The DUF1652 domain-containing protein from Pseudomonas sets a nanobody a mixed chemical problem. One helix offers a row of acidic side chains interrupted by small ones. Beside it lie a loop with exposed backbone, scattered arginines, and a chain end that runs from basic to greasy. A binder has to answer charge, apolar surface and bare backbone within one small footprint, and most of that work falls to its third loop, CDR3.

Nothing here was tested at the bench: the structures are computed, and every effect on binding is a model's prediction.

Target sequence: MFLSALELRNIIESSFLPKRCQCSLSPDLTMTVKVYADKQTDHVDLLVTGINAKRLTGSREINDLIAELRSDIQHRAEFRPLHLDRKAI

Starting nanobody: QVQLQESGGGLVQAGGSLRLSCAASGTTKFIDTMGWYRQAPGKERELVAGINRGGSTNYADSVKSRFTISRDNAKNTVYLQMNSLKPEDTAVYYCAAQKRFSPNVDYWGQGTQVTVSS

Residues are numbered sequentially along each chain. In the starting model, binder Arg100 and Lys99 face the acidic helix, Phe101 sits among target Arg55, Leu56 and Leu65, and Val105 pairs with the backbone of target Lys87 near the chain end. Each mutant below is compared with the running best, which at first is this starting design.

## Mutant 1: Phe30 to Arg, Lys99 to Arg, Val105 to Pro

Phe30, in CDR1, lies against target Ala67, Glu68 and Ser71. Lys99 forms a salt bridge with target Asp72, and Val105 pairs backbone to backbone with target Lys87 while covering Ala88 and Ile89. The three substitutions together are predicted to be damaging, so the starting design stays the running best. The model does not place the new side chains reliably. Proline cannot offer a backbone N–H, so a weakened pairing at 105 may contribute, but the substitutions are not separated.

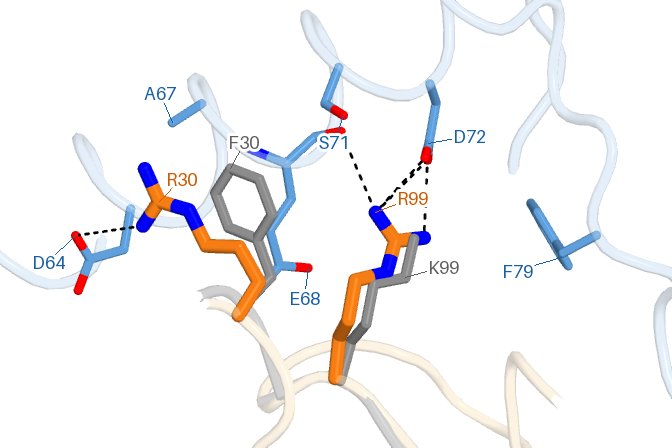
Phe30 to Arg and Lys99 to Arg near target Glu68, Ser71 and Asp72, with the old side chains gray, the new ones orange and the target's residues blue. These views use one predicted model apiece and draw its polar contacts as dashes; the discussion ignores those that don't recur across predictions.

## Mutant 2: Tyr107 to Asn

Tyr107 sits near the end of CDR3 and has no lasting contact with the target in the running best. Replacing it with asparagine is predicted to be damaging, and the substitution is not carried forward. Asn107 has no dependable modelled position. The contacts do not explain the result; losing a large aromatic ring might disturb the loop itself, but that is only a guess.

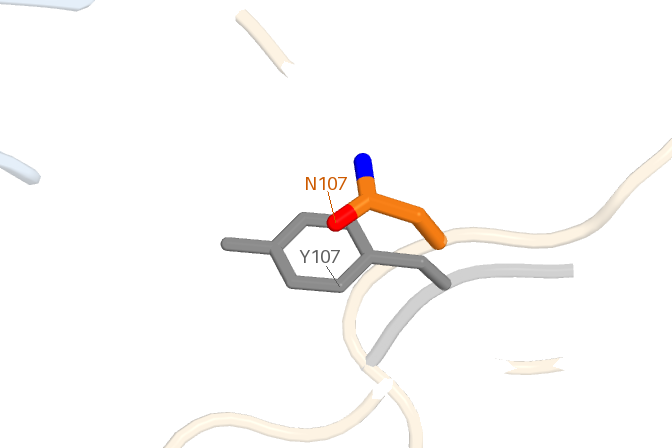
Tyr107 to Asn, with no target residue close enough to be drawn.

## Mutant 3: Phe30 to Tyr, Pro103 to Val

Phe30 still covers target Ala67, Glu68 and Ser71, and Pro103, in CDR3, rests on target Gly50. This pair is predicted to be advantageous and becomes the running best. Tyr30 keeps all three of the old contacts. Val103 adds a backbone-to-backbone hydrogen bond with Gly50 and reaches target Asn52, while binder Trp108 gains contact with target Arg86. Valine probably helps by freeing a backbone position that proline restricts, although the share owed to Tyr30 is unknown.

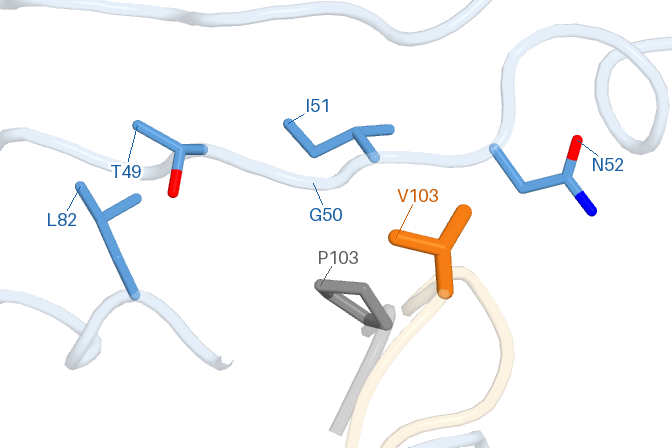
Pro103 to Val beside target Gly50, Ile51 and Asn52.

## Mutant 4: Ser102 to Glu

Ser102, in the middle of CDR3, hydrogen-bonds to target Arg80. Glutamate here is predicted to be strongly damaging, and the running best is unchanged. The model finds no trustworthy placement for Glu102. Charge alone does not account for this, since a negative side chain should suit an arginine; the greater bulk of glutamate may be the trouble.

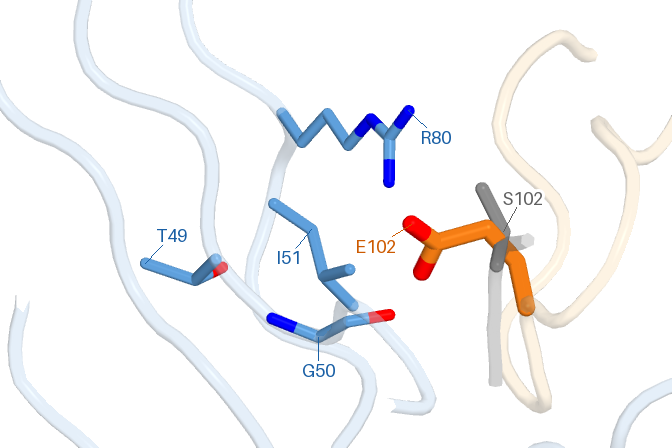
Ser102 to Glu near target Arg80 and Gly50, with the mutant laid onto the earlier design's pose.

## Mutant 5: Tyr30 to Arg, Ser102 to Arg, Asp106 to Gly

Tyr30 lies on target Ala67, Glu68 and Ser71. Ser102 hydrogen-bonds to target Arg80, and Asp106, also in CDR3, forms a salt bridge with that same arginine. The combination is predicted to be damaging and is set aside. None of the new residues settles into a reliable position. The likely problem is charge around Arg80, where one negative partner disappears and a positive one arrives, though Tyr30 changes at the same time.

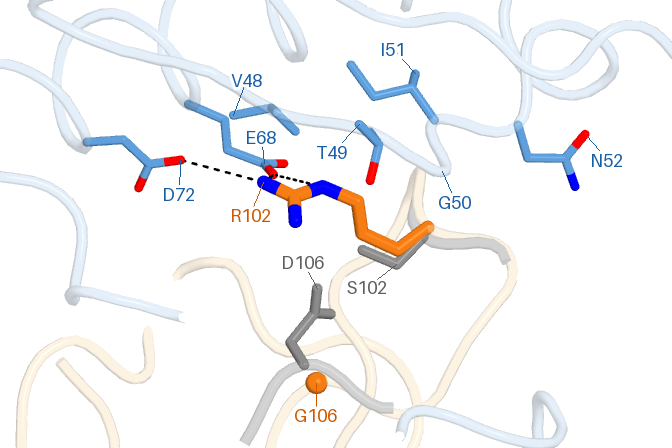
Ser102 to Arg and Asp106 to Gly near target Val48, Gly50 and Asn52.

## Mutant 6: Gly50 to Met, Arg100 to Lys

Binder Gly50, in CDR2, only grazes target Ile89. Arg100 forms a salt bridge with target Asp64, and its backbone hydrogen-bonds to target Arg55. Together these substitutions are predicted to be damaging, leaving the running best in place. Neither new side chain has a well-defined pose. Lysine preserves the positive charge, so the bulk of methionine where there was no side chain is a plausible cause, but this mutant cannot separate the two.

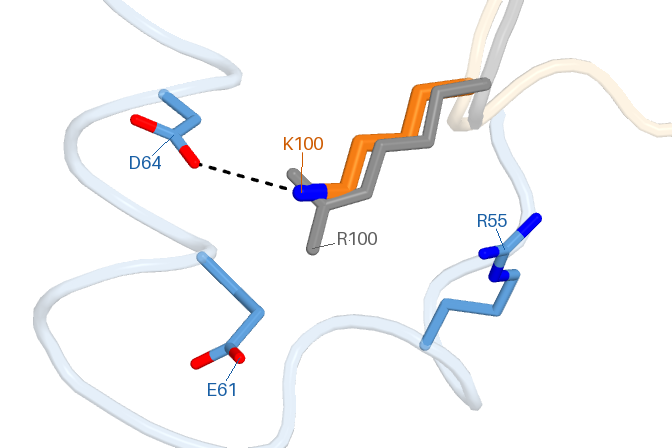
Arg100 to Lys facing target Arg55, Glu61 and Asp64.

## Mutant 7: Thr33 to Val, Lys99 to His

Thr33, in CDR1, touches target Ile89. Lys99 bridges target Glu68 and Asp72, with target Arg80 close by as a like charge. Making both substitutions is predicted to be strongly damaging, and neither is kept. The modelled positions of Val33 and His99 are uncertain. Histidine is shorter than lysine and usually carries little charge at neutral pH, so a weaker answer to the two acids is the likelier reason.

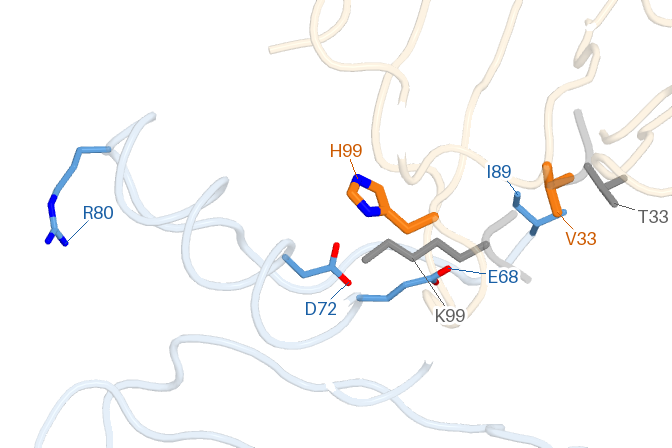
Lys99 to His and Thr33 to Val, with target Glu68, Asp72, Arg80 and Ile89.

## Mutant 8: Asn104 to Glu

Asn104, in CDR3, makes only marginal contact with target Arg86 and Ala88. Its replacement by glutamate is predicted to be advantageous, and this mutant becomes the running best. Glu104 now lies against target Leu82, His83 and Arg86, and its side chain hydrogen-bonds to the backbone of His83. Val105 regains its backbone pairing with target Lys87, while binder Tyr37 and Gln98 each give up a contact. A negative charge beside Arg86 is the simplest explanation.

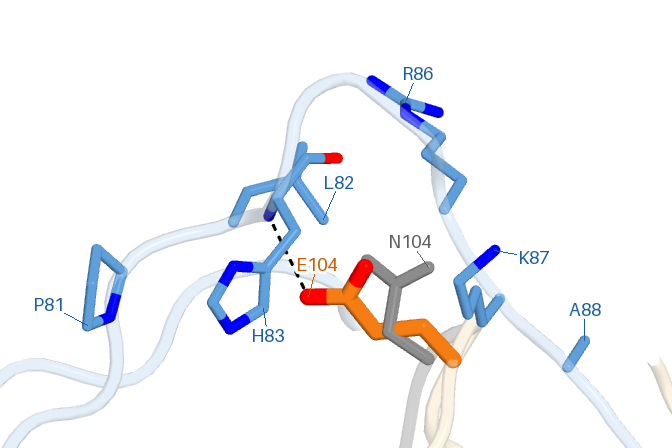
Asn104 to Glu among target Leu82, His83 and Arg86.

## Mutant 9: Val103 to Asp

Val103 pairs backbone to backbone with target Gly50 and covers Gly50 and Asn52. Aspartate at this position is predicted to be strongly damaging, so valine remains. The model does not settle on a position for Asp103. A charged side chain probably pays a cost where valine made apolar contact, with no basic partner among the residues that valine touched.

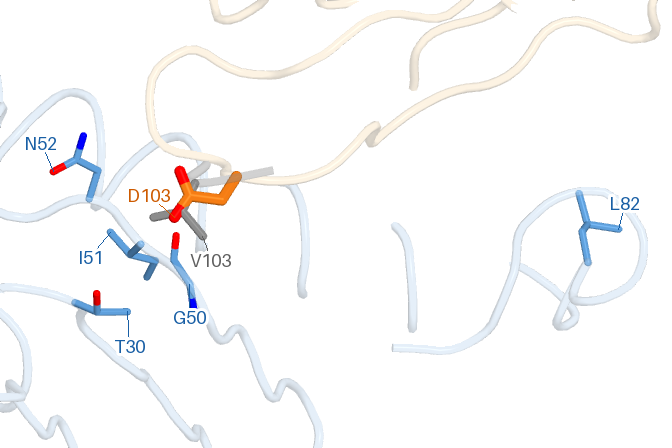
Val103 to Asp beside target Gly50, Ile51 and Asn52.

## Mutant 10: Lys99 to Ala, Phe101 to Leu, Tyr107 to Ser

Lys99 bridges target Glu68 and Asp72. Phe101 fills the space between target Arg55, Leu56, Glu61, Asp64 and Leu65, and its backbone pairs with that of target Asn52. Tyr107 has no steady contact. This triple mutant is predicted to be strongly damaging and does not replace the running best. No new side chain is placed with confidence. Alanine removes a charge and leucine an aromatic ring, so both losses may count, in unknown proportion.

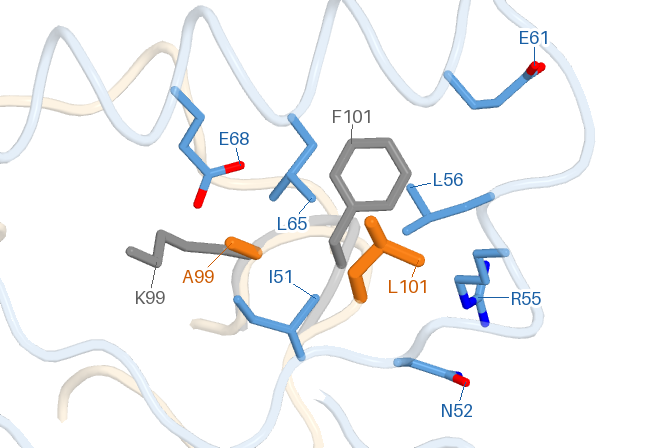
Phe101 to Leu and Lys99 to Ala near target Arg55, Leu56 and Glu68, laid onto the earlier design's pose.

## Mutant 11: Tyr30 to His, Phe101 to Arg, Glu104 to Thr

Tyr30 now touches target Glu68 and Ser71. Phe101 keeps its place around target Arg55 and Leu56, and Glu104 holds target His83 and Arg86. Changing all three is predicted to be strongly damaging; the running best stands. The new side chains have no dependable positions. Arginine at 101 would bring positive charge towards Arg55 in place of an aromatic ring, a likely but unproven part of the penalty.

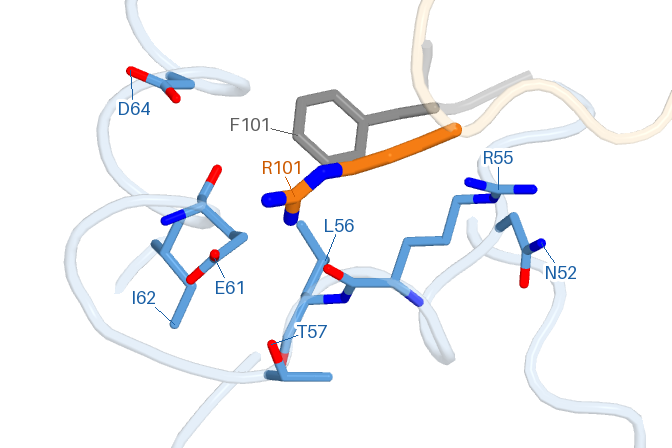
Phe101 to Arg near target Arg55, Leu56 and Glu61, laid onto the earlier design's pose.

## Mutant 12: Phe101 to Ala, Glu104 to Leu, Tyr107 to Arg

Phe101 and Glu104 have the contacts just described, and Tyr107 still has none that lasts. The trio is predicted to be strongly damaging, and none of it is carried forward. Again the model is unsure where the replacements go. Alanine is far too small to fill the space of a phenylalanine, which probably matters, while leucine also gives up the negative charge near target Arg86.

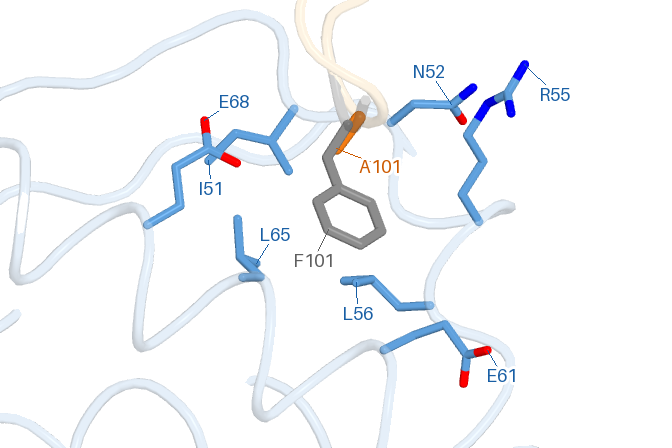
Phe101 to Ala near target Arg55, Leu56 and Leu65, laid onto the earlier design's pose.

## Mutant 13: Tyr30 to Asp, Arg100 to Asn

Tyr30 rests on target Glu68 and Ser71, and Arg100 forms salt bridges with target Glu61 and Asp64. The double mutant is predicted to be strongly damaging, so both original residues stay. Asp30 and Asn100 lack reliable poses. Charge offers a reasonable account: aspartate brings a negative group towards Glu68, and asparagine removes the positive group facing two acids.

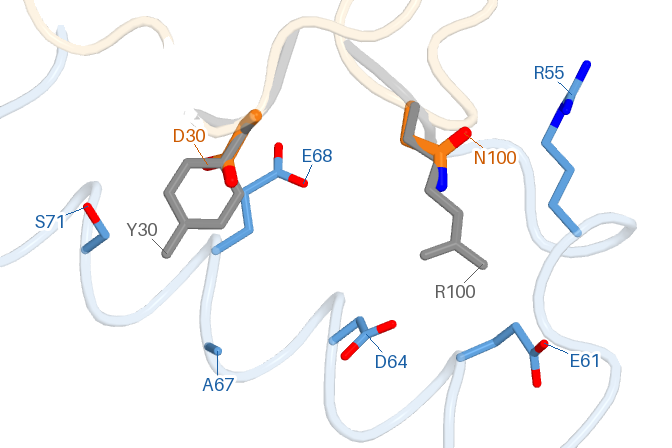
Arg100 to Asn and Tyr30 to Asp near target Glu61, Asp64 and Glu68, laid onto the earlier design's pose.

## Mutant 14: Tyr30 to Phe, Phe101 to Leu

Tyr30 touches target Glu68 and Ser71; Phe101 sits against target Arg55, Leu56 and Leu65. This pair is predicted to be strongly damaging and leaves the running best as it was. Neither replacement is confidently positioned. Phe30 merely restores the starting residue, so the loss of the aromatic ring at 101 is the stronger suspect, without being isolated.

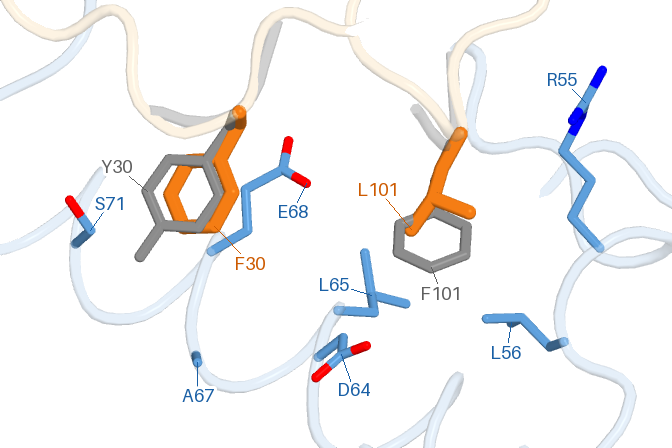
Phe101 to Leu and Tyr30 to Phe near target Arg55, Leu65 and Glu68, laid onto the earlier design's pose.

## Mutant 15: Arg100 to Tyr

Arg100 forms salt bridges with target Glu61 and Asp64. Tyrosine in its place is predicted to be tolerated, with no clear change either way, and the running best keeps Arg100. Tyr100 gives up both salt bridges but lies against target Arg55, and its backbone hydrogen-bonds to that residue. Aromatic contact with the arginine may make up for the lost charge pairing.

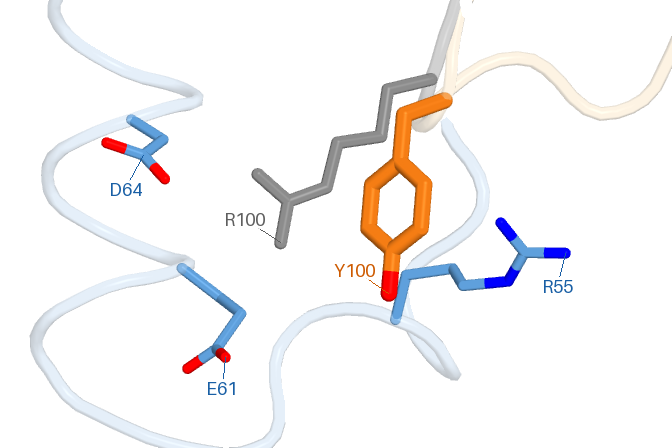
Arg100 to Tyr with target Arg55, Glu61 and Asp64.

## Mutant 16: Gly54 to Asp, Thr57 to Ile, Lys99 to Arg

Gly54 and Thr57, both in CDR2, have no steady target contact, while Lys99 bridges target Glu68 and Asp72. The three substitutions together are predicted to be advantageous, and this mutant becomes the running best. Asp54 and Ile57 still touch nothing steadily. Arg99 keeps both salt bridges, with target Arg80 nearby as a like charge. The positive charge is preserved, but the contacts do not show where the gain comes from.

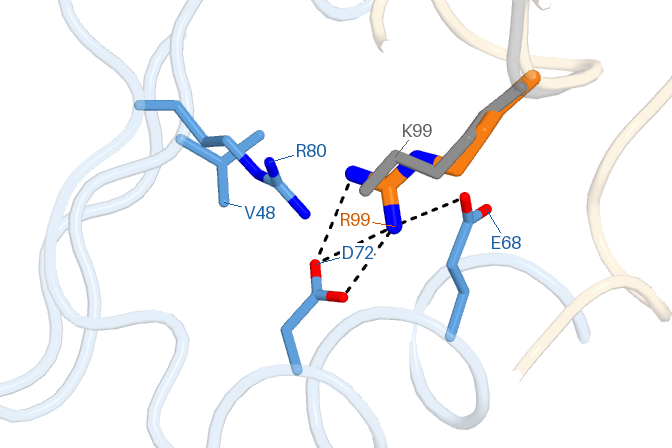
Lys99 to Arg near target Glu68, Asp72 and Arg80.

## The best design and what this target wants

Mutant 16 is the overall best. It differs from the start by Phe30 to Tyr, Gly54 to Asp, Thr57 to Ile, Lys99 to Arg, Pro103 to Val and Asn104 to Glu, a set predicted to be strongly advantageous. Its modelled interface carries moderate confidence.

Final nanobody: QVQLQESGGGLVQAGGSLRLSCAASGTTKYIDTMGWYRQAPGKERELVAGINRDGSINYADSVKSRFTISRDNAKNTVYLQMNSLKPEDTAVYYCAAQRRFSVEVDYWGQGTQVTVSS

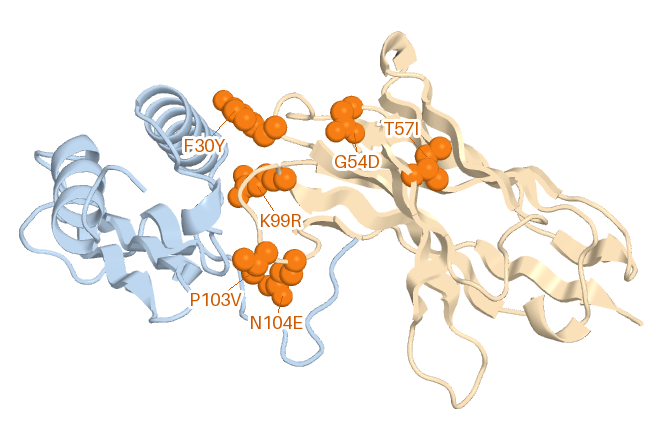
The whole final complex, target pale blue and binder pale orange, with the side chains that differ from the start as orange spheres.

The predictions favor a CDR3 that carries most of the interface. For the acidic helix, they favor a long, positively charged side chain at 99, either lysine or arginine; histidine and alanine appear only in damaging combinations. Position 100 is more flexible, since arginine and tyrosine perform alike, while lysine and asparagine were tried only alongside other changes.

Position 101 favors phenylalanine. Every mutant that replaces it, with leucine, alanine or arginine, is predicted to be strongly damaging, though always in company. At 103, valine suits the exposed backbone around target Gly50, and aspartate, tested alone, should be avoided. At 104, glutamate suits the neighborhood of target His83 and Arg86; threonine and leucine fare badly, but only in combinations.

Near target Arg80, the predictions favor keeping Ser102 small: glutamate fails alone, and arginine fails within a group. Tyr107 is also worth keeping, since asparagine alone is damaging even though the contacts at that stage gave no warning. In the final model it does touch Arg80.

In CDR1, position 30 favors an aromatic side chain, with tyrosine in the best design; arginine, histidine and aspartate occur only in damaging groups. Around target Lys87, Ala88 and Ile89, the sensible course is to retain Val105 and its backbone pairing, and to treat proline there with suspicion rather than certainty.